# Fitting a nanobody around a helix glutamine

Let's begin with a glutamine. It sat on a helix of our target, a stress-response A/B barrel domain-containing protein, with its polar side chain ringed by the largely hydrophobic side chains of a nanobody.

Here is the target: MSANLSASLRHVVLFAFKDAAGADEIDAIASDFATLKNAIPAVAGFEWGTNVSPEGLNQGFTHCFTLSFRSVEDRDAYLVHPEHQRFVSTLGGLLEKSLVIDYWAQEE

And the starting nanobody: QVQLQESGGGLVQAGGSLRLSCVASGRIPSDDVMVWFRQAPGKERKFVAAIFLGAASYAESVKGRFTISRDNAKNTVHLQMNSLKPEDTAVYYCHSWQRATMIDYWGKGTQVTVSS

Modelled complex:
Amino acid sequence: MSANLSASLRHVVLFAFKDAAGADEIDAIASDFATLKNAIPAVAGFEWGTNVSPEGLNQGFTHCFTLSFRSVEDRDAYLVHPEHQRFVSTLGGLLEKSLVIDYWAQEE
Amino acid sequence: QVQLQESGGGLVQAGGSLRLSCVASGRIPSDDVMVWFRQAPGKERKFVAAIFLGAASYAESVKGRFTISRDNAKNTVHLQMNSLKPEDTAVYYCHSWQRATMIDYWGKGTQVTVSS
Repeated sequence: MSANLSASLRHVVLFAFKDAAGADEIDAIASDFATLKNAIPAVAGFEWGTNVSPEGLNQGFTHCFTLSFRSVEDRDAYLVHPEHQRFVSTLGGLLEKSLVIDYWAQEE
Repeated sequence: QVQLQESGGGLVQAGGSLRLSCVASGRIPSDDVMVWFRQAPGKERKFVAAIFLGAASYAESVKGRFTISRDNAKNTVHLQMNSLKPEDTAVYYCHSWQRATMIDYWGKGTQVTVSS
């Protein structure tokens, strides 16, 4: 993750896909999600990956996307952004479930 | 399960105004994102406006003419459309998606026709 130190608001998205979702469709969704970092100025940081944990504790979630924002206002601007809305409109019927957690990064 | 019902479409002269409404059956959490899309004949569906809490966004082609608003007490989203142009002619769809789960719902659409 390329973290911007002033961008401490995290928006973490986990996807689990339905059995009927094909591998090409899933790859297209991940690629499309990745394009949002360039299309939406509010996004200060972006990384993603697929589960490689051997523990079997992922509960069906296979894809994790982590975004960073400088403020709540930027996160809300991202949520209503036309490109984000276009992306969301393509997800219907392919997701089994998703999980979204927003948090302020804590320093240790 | 949420069902969305649009209303307020119709025929209007260029320069006129319409107010679209989208009423949800069942409770929509306040953290759902509400969106208007439109689709002209033979064209792909395009974003018009979105609202989440106090944040709103608009397609460039409608900025300054359209206003999205939300009445949580009535489970209703509105699209006030002013200074209408023939290019605004389309079927307008209400779309809701839950931020926490990304589950979404679509209305059946309402026709807007702007004559010159």

Every structure and outcome here was computed, and none has been checked by experiment. Numbering runs sequentially along each chain, without an antibody scheme.

At the outset, binder Val35, Phe37, Phe47, Ala50 and Trp97 surrounded that glutamine, Gln85. CDR2 covered target Asp76, Leu79 and Val80, while CDR3 reached the strand carrying target Ser98. Each nanobody mutant was made from, and compared with, the best design so far, which I'll call the parent.

## Ala56 to Met, Ser57 to Gly, Met102 to Leu

This mutant ranked better and became the parent. In CDR2, Gly57 gave up serine's hydrogen bond to the backbone of target Val80, and position 56 still only grazed that residue. In CDR3, Leu102 kept methionine's contacts with target Phe15 and Ser98 but lost Leu91. Those losses don't explain the improvement.

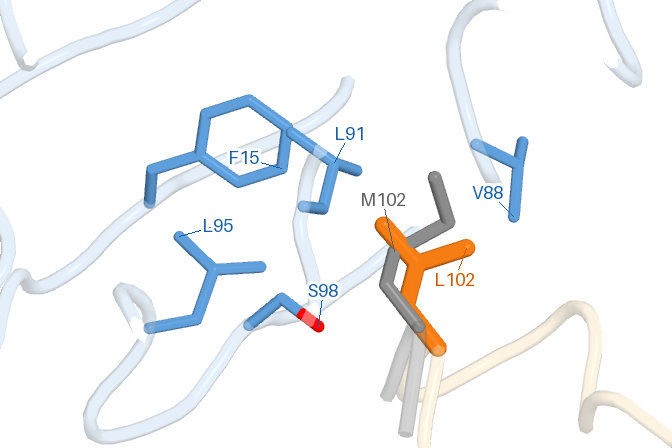
Met102 to Leu, with the old side chain gray, the new one orange, and target residues including Phe15, Leu91 and Ser98 blue. Each close-up shows one of several predicted models, with close polar atoms joined by dashes; the text follows the consensus of the predictions, so the two can differ.

## Phe52 to Ile, Tyr58 to Phe

The pair ranked about the same, so the parent stayed. Ile52 met target Asp76 and Leu79, as phenylalanine had, and added Val80, while position 58 remained at the fringe of target Pro82. An aromatic ring at 52 seemed dispensable here.

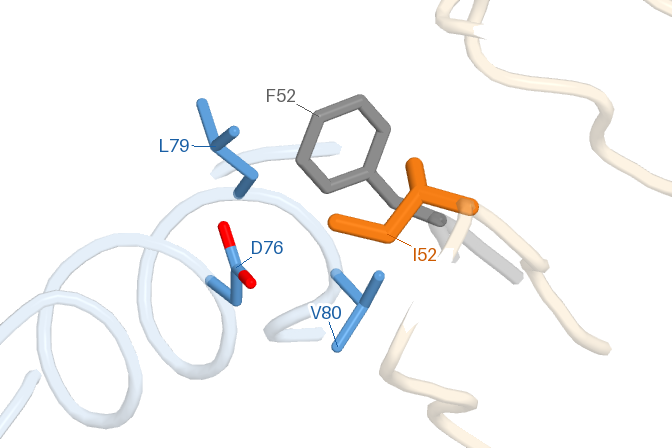
Phe52 to Ile, beside target Asp76, Leu79 and Val80.

## Val33 to Ile, Val35 to Thr, Tyr58 to Val

Predicted binding was far weaker. In CDR1, Ile33 reached target Leu79 and Thr35 exchanged packing for a hydrogen bond to Gln85. Val58 stayed peripheral. Binder Trp97, however, stopped packing against the glutamine, so the new contacts may have come at a neighbor's expense.

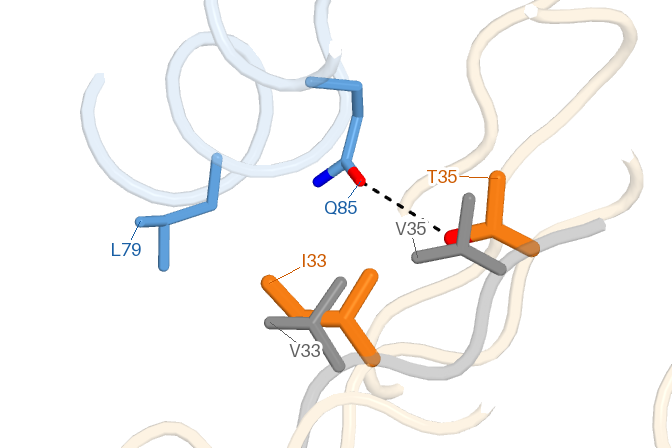
Val33 to Ile and Val35 to Thr, with target Leu79 and Gln85.

## Gly57 to Pro, Arg99 to Gln, Leu102 to Thr

This mutant ranked far worse, and the nanobody shifted. Gln99 lost arginine's salt bridge to target Asp102 and its packing against Leu79. Thr102 left target Phe15 and Ser98 for Leu95 and Glu96, while Pro57 met target Gln85 and Arg86. Binder Ala50 and Phe52 lost helix contacts, suggesting a poorer seat overall.

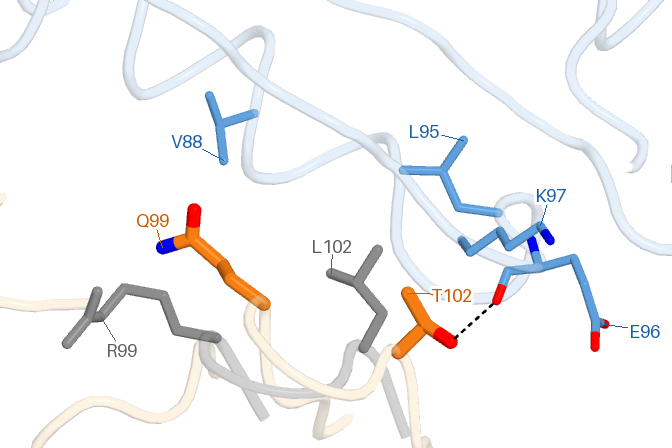
Leu102 to Thr and Arg99 to Gln near target Val88, Leu95 and Glu96, with the parent overlaid on the new pose.

## Ile51 to Tyr, Phe52 to Trp, Ala100 to Ser

Together, these ranked worse. Trp52 kept the same target partners, and Tyr51 hardly engaged. Ser100 lost alanine's backbone hydrogen bond with target Val100, and binder Ala55 left target Asp76. Those losses perhaps outweighed new packing against target Leu79 and Leu95.

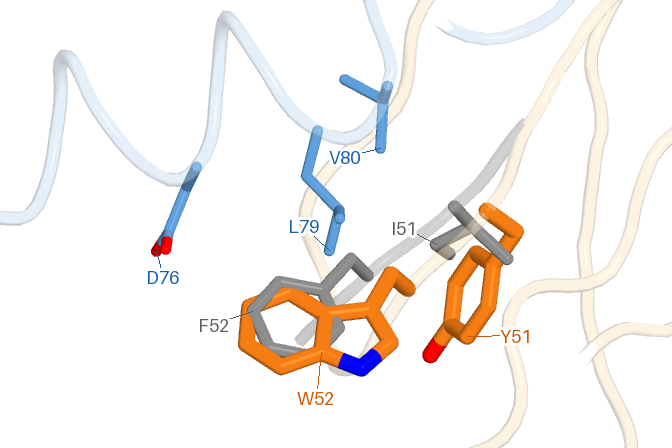
Phe52 to Trp and Ile51 to Tyr, with target Asp76, Leu79 and Val80.

## Ala55 to Ser, Met56 to Tyr, Thr101 to Val

The mutant was predicted to bind more weakly. Both CDR2 positions kept their contacts, but Val101 lost threonine's backbone hydrogen bond with target Ser98. Binder Ala50 and Trp97 also let go of target Gln85, so the interface apparently loosened at both strand and helix.

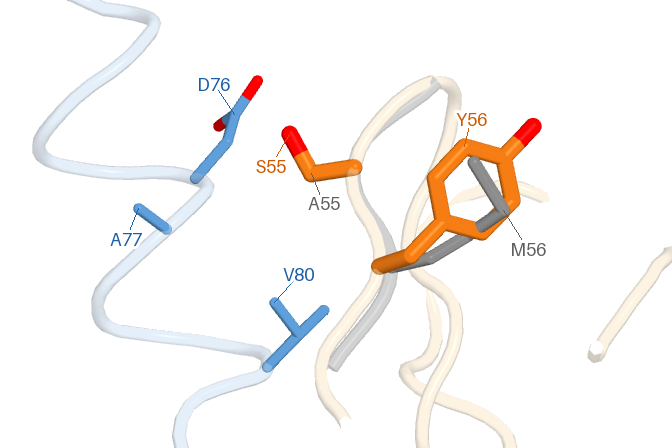
Ala55 to Ser and Met56 to Tyr, with target Asp76, Ala77 and Val80.

## Ala50 to Phe, Phe52 to Tyr

These mutations ranked far worse, and the nanobody could not be placed reliably. Ala50 had tucked its methyl group against target Val80 and Gln85. A ring there probably needed too much room, though the extra hydroxyl at 52 may have contributed.

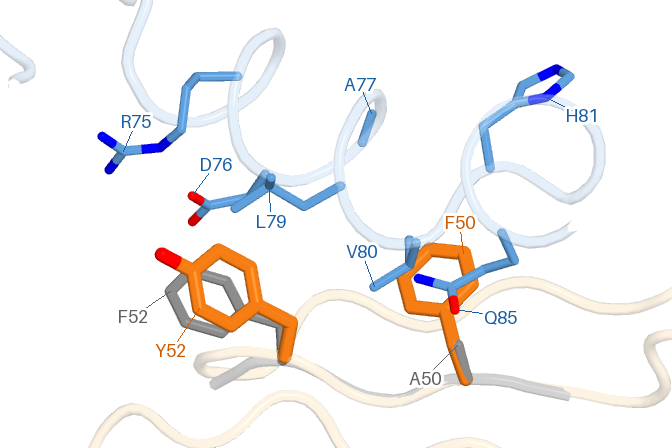
Ala50 to Phe and Phe52 to Tyr, superimposed on the parent's pose near target Asp76, Val80 and Gln85.

## Val35 to Ser, Trp97 to Phe

This pair was predicted to bind more tightly and was carried forward. Ser35 hydrogen-bonded to target Gln85, where valine had only packed. Phe97 surrendered tryptophan's bond and packing with that glutamine but kept target His84 and Val88. Binder Val33, Phe37 and Leu102 gained packing against target Leu79, Gln85 and Val100, respectively.

Recall that Thr35 had also bonded to the glutamine, in a mutant that fared badly. Perhaps the hydroxyl worked better beside a smaller ring at 97, but neither mutation was tested alone.

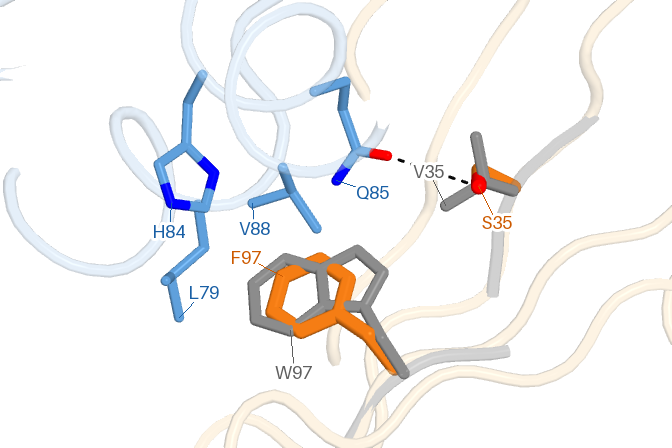
Trp97 to Phe and Val35 to Ser, with target His84, Gln85 and Val88.

## Ser35 to Leu, Ala50 to Val, Gly57 to Ser

Against the new parent, this ranked far worse and gave no dependable pose. Leucine could not supply Ser35's hydrogen bond to target Gln85, and extra bulk at binder positions 35 and 50 plausibly crowded the glutamine.

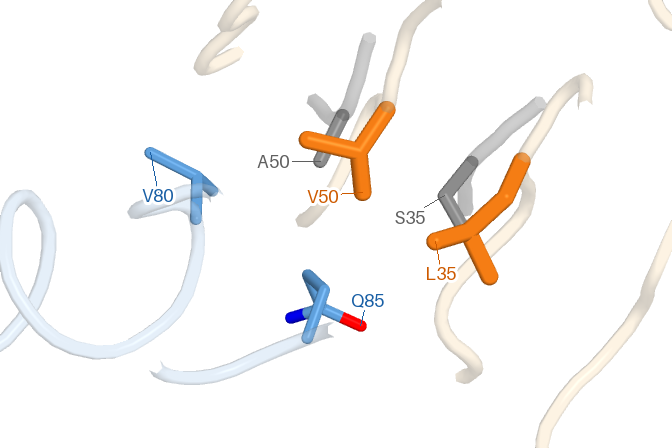
Ala50 to Val and Ser35 to Leu, with target Val80 and Gln85.

## Ile51 to Met, Ala55 to Pro, Gly57 to Arg

Far weaker binding was predicted, with the placement unresolved. In the parent, Ala55 rested against target Asp76 and Val80, and the other two residues skimmed Val80. Proline's rigidity or arginine's bulk may have disturbed that close approach by CDR2.

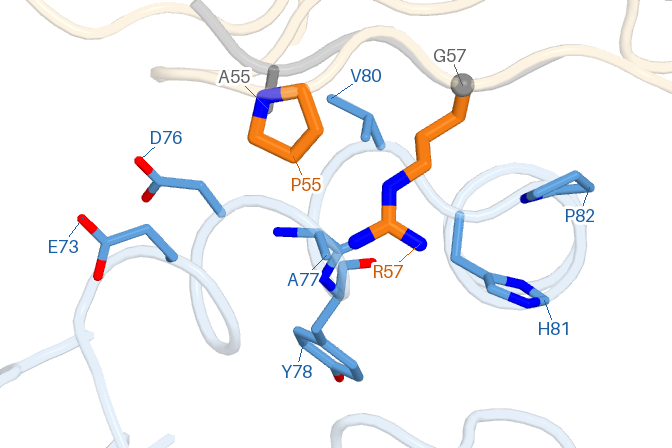
Ala55 to Pro and Gly57 to Arg, set onto the parent's pose near target Asp76, Val80 and Pro82.

## Ala50 to Met, Thr101 to Trp

The result ranked far worse, leaving no trustworthy complex to inspect. Methionine may have overfilled alanine's space against target Val80 and Gln85, or tryptophan may have disrupted the bond Thr101 made with target Ser98.

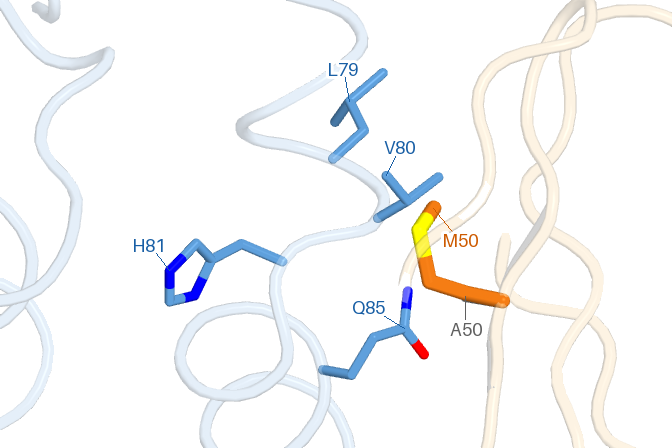
Ala50 to Met, overlaid on the parent's pose beside target Val80 and Gln85.

## Phe52 to Trp, Phe97 to Trp

The double tryptophan mutant ranked far worse. Both rings kept their target partners, with Trp52 adding Arg75 and Trp97 adding Leu79. Meanwhile, binder Val33 lost target Leu79, and binder Leu102 lost target Val100. The larger rings seemingly displaced other useful packing.

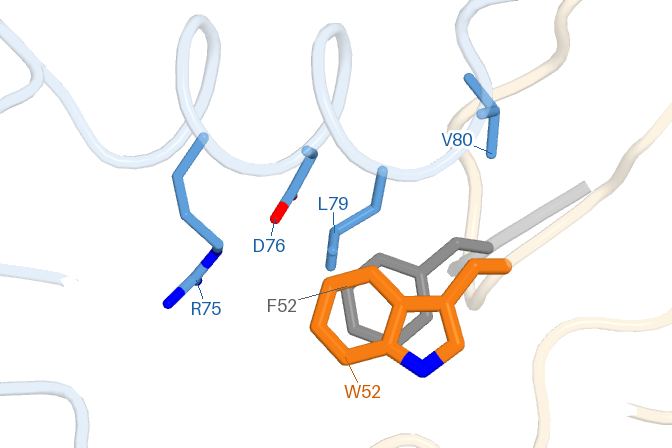
Phe52 to Trp, with target Arg75, Asp76 and Leu79.

## Val33 to Ser, Leu102 to Val

Shortening these side chains made predicted binding far weaker. Ser33 no longer lay against target Leu79, and Val102 lost target Phe15, Ser98 and Val100. The nanobody moved, and its Ser35 lost the bond to target Gln85. Hydrophobic reach at one or both positions had probably helped hold the pose.

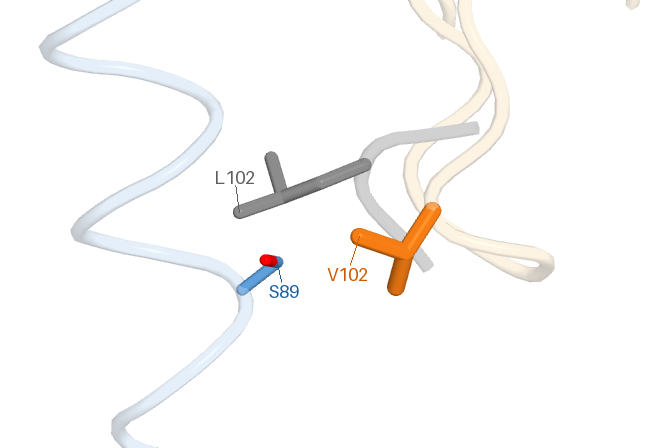
Leu102 to Val near target Ser89, with the parent superimposed on the new pose.

## Val33 to Leu, Gln98 to Asn, Asp104 to Tyr

This combination ranked better and took over as parent. Leu33 kept the contact with target Leu79, and position 98 still had no lasting partner. Where Asp104 had made no steady contact, Tyr104 lay against target Val88 and Leu91, a hydrophobic patch that would suit a ring better than a carboxylate.

The pose shifted too. Binder His95 met target Val88, while binder Leu102 packed against target Lys97 and paired backbones with Ser98. Binder Phe97 left target His84 and Val88, and binder Arg99 moved away from the like charge of target Arg75. With so much moving, we can't credit any single mutation.

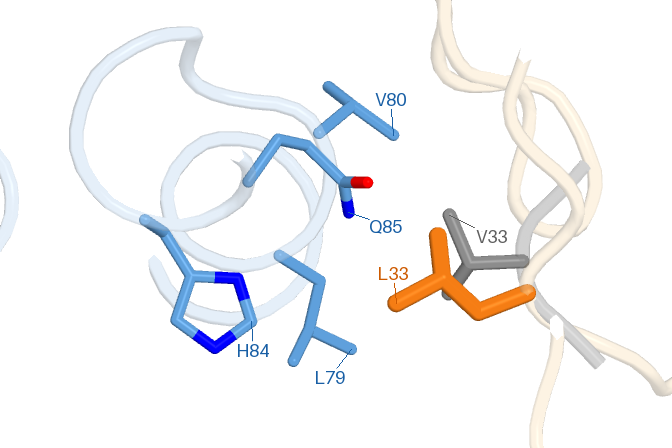
Val33 to Leu, with target Leu79, Val80, His84 and Gln85.

## Met56 to Glu, Tyr58 to Gly, Tyr104 to Phe

Here the ranking was far worse. Phe104 kept target Val88 but traded Leu91 for Leu95. Binder Ile103 lost that same Leu95, and binder Leu102 lost a hydrogen bond to target Ser98. Positions 56 and 58 remained marginal, so the contacts don't reveal whether added charge or flexibility mattered there.

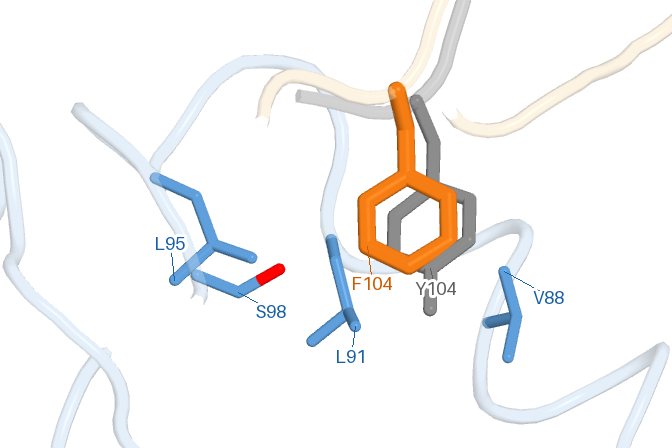
Tyr104 to Phe, with target Val88, Leu91, Leu95 and Ser98.

## Phe52 to Trp, Ala55 to Ile, Ile103 to Tyr

This mutant was predicted to bind far more weakly and found no convincing pose. All three mutations enlarged residues already touching the target, two around its Asp76 and one at its Leu95, so crowding was a plausible cause.

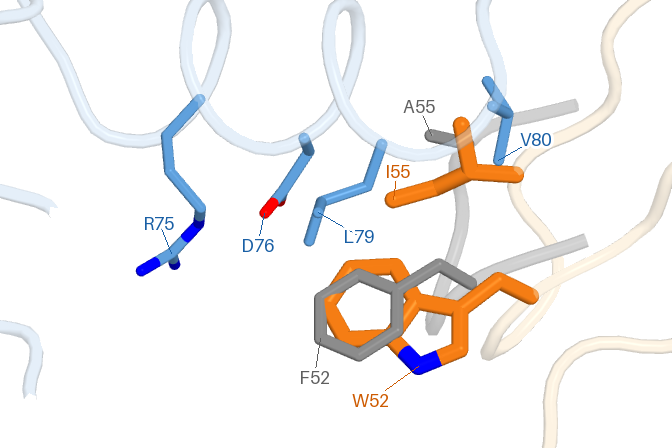
Phe52 to Trp and Ala55 to Ile, with target Asp76, Leu79 and Val80.

## Leu33 to Val, Phe52 to Leu, His95 to Ile

These ranked far worse. Leu52 preserved phenylalanine's contacts, but Val33 scarcely reached target Leu79, and Ile95 lost target Val88. The pose shifted, returning binder Arg99 toward target Arg75. CDR3 paired backbones with target Val100 in place of Ser98, apparently slipping back toward its earlier arrangement.

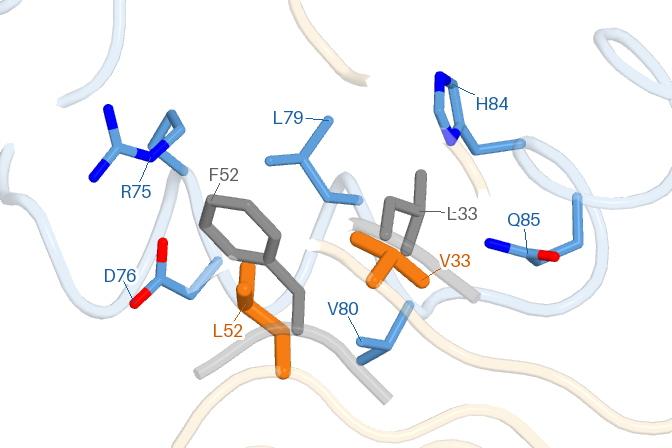
Phe52 to Leu and Leu33 to Val, with target Asp76, Leu79 and Gln85.

## Gly57 to Ile, Phe97 to Leu, Tyr104 to Val

Binding was predicted to be far weaker, and the pose was uncertain. Gly57 and Phe97 had only brushed the target. Isoleucine may have crowded target Val80, while valine was probably too short to span target Val88 and Leu91 as tyrosine had.

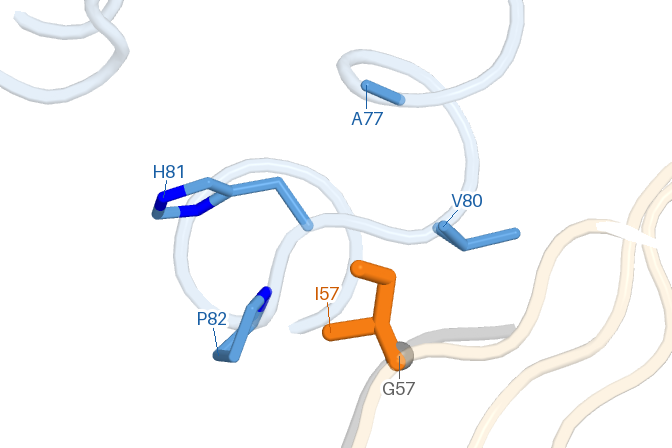
Gly57 to Ile, placed on the parent's pose near target Val80, His81 and Pro82.

## Leu33 to Lys, Gly57 to Asp, Tyr104 to Asp

The charged mutant ranked far worse, with no reliable placement. In the parent's pose, its new charges would have faced target Leu79, Val80, Val88 and Leu91, likely shedding water with little compensation.

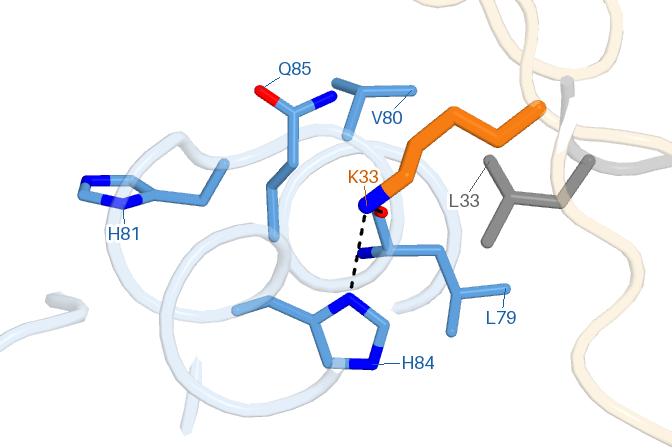
Leu33 to Lys, with target Leu79, Val80 and Gln85.

## What this target asked of a binder

The best design overall was the parent formed by Val33 to Leu, Gln98 to Asn and Asp104 to Tyr. It also carried Ser35, Met56, Gly57, Phe97 and Leu102 from earlier parents, and it ranked far better than the start, with a confidently predicted interface.

Its sequence was: QVQLQESGGGLVQAGGSLRLSCVASGRIPSDDLMSWFRQAPGKERKFVAAIFLGAMGYAESVKGRFTISRDNAKNTVHLQMNSLKPEDTAVYYCHSFNRATLIYYWGKGTQVTVSS

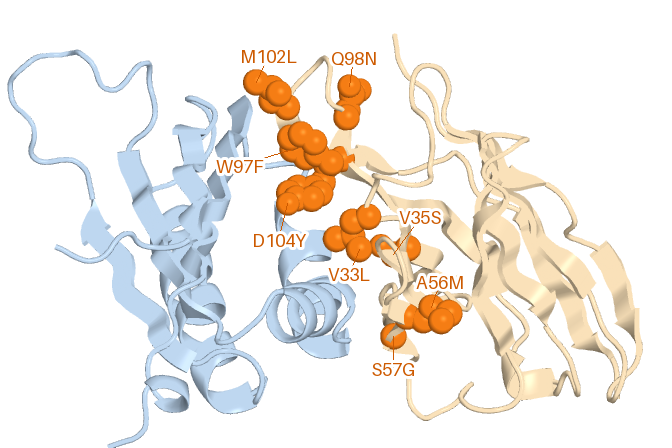
The final complex, with the target pale blue, the binder pale orange and side chains that differ from the start as orange spheres.

So what should we take away? The mutations came in groups, so these lessons are inferences. Around target Gln85, the predictions favored a small hydrogen-bonding serine at binder position 35 and a compact alanine at 50, with framework Phe37, Phe47 and Trp106 covering the helix from Pro82 to Ser89. Around target Asp76, Leu79 and Val80, they favored leucine at 33, phenylalanine or perhaps isoleucine at 52, and small residues at 55 and 57.

In CDR3, they favored His95 and Tyr104 against target Val88, with the tyrosine extending to Leu91. Next to that ring, binder Ile103 covered target Leu95, and binder Leu102 paired its backbone with target Ser98.

They disfavored mutants that enlarged binder position 50, put tryptophan at 52, shortened Leu102 or placed charges against the hydrophobic patches. The preferred design offered the glutamine a polar partner and surrounded it with close, uncrowded hydrophobic packing.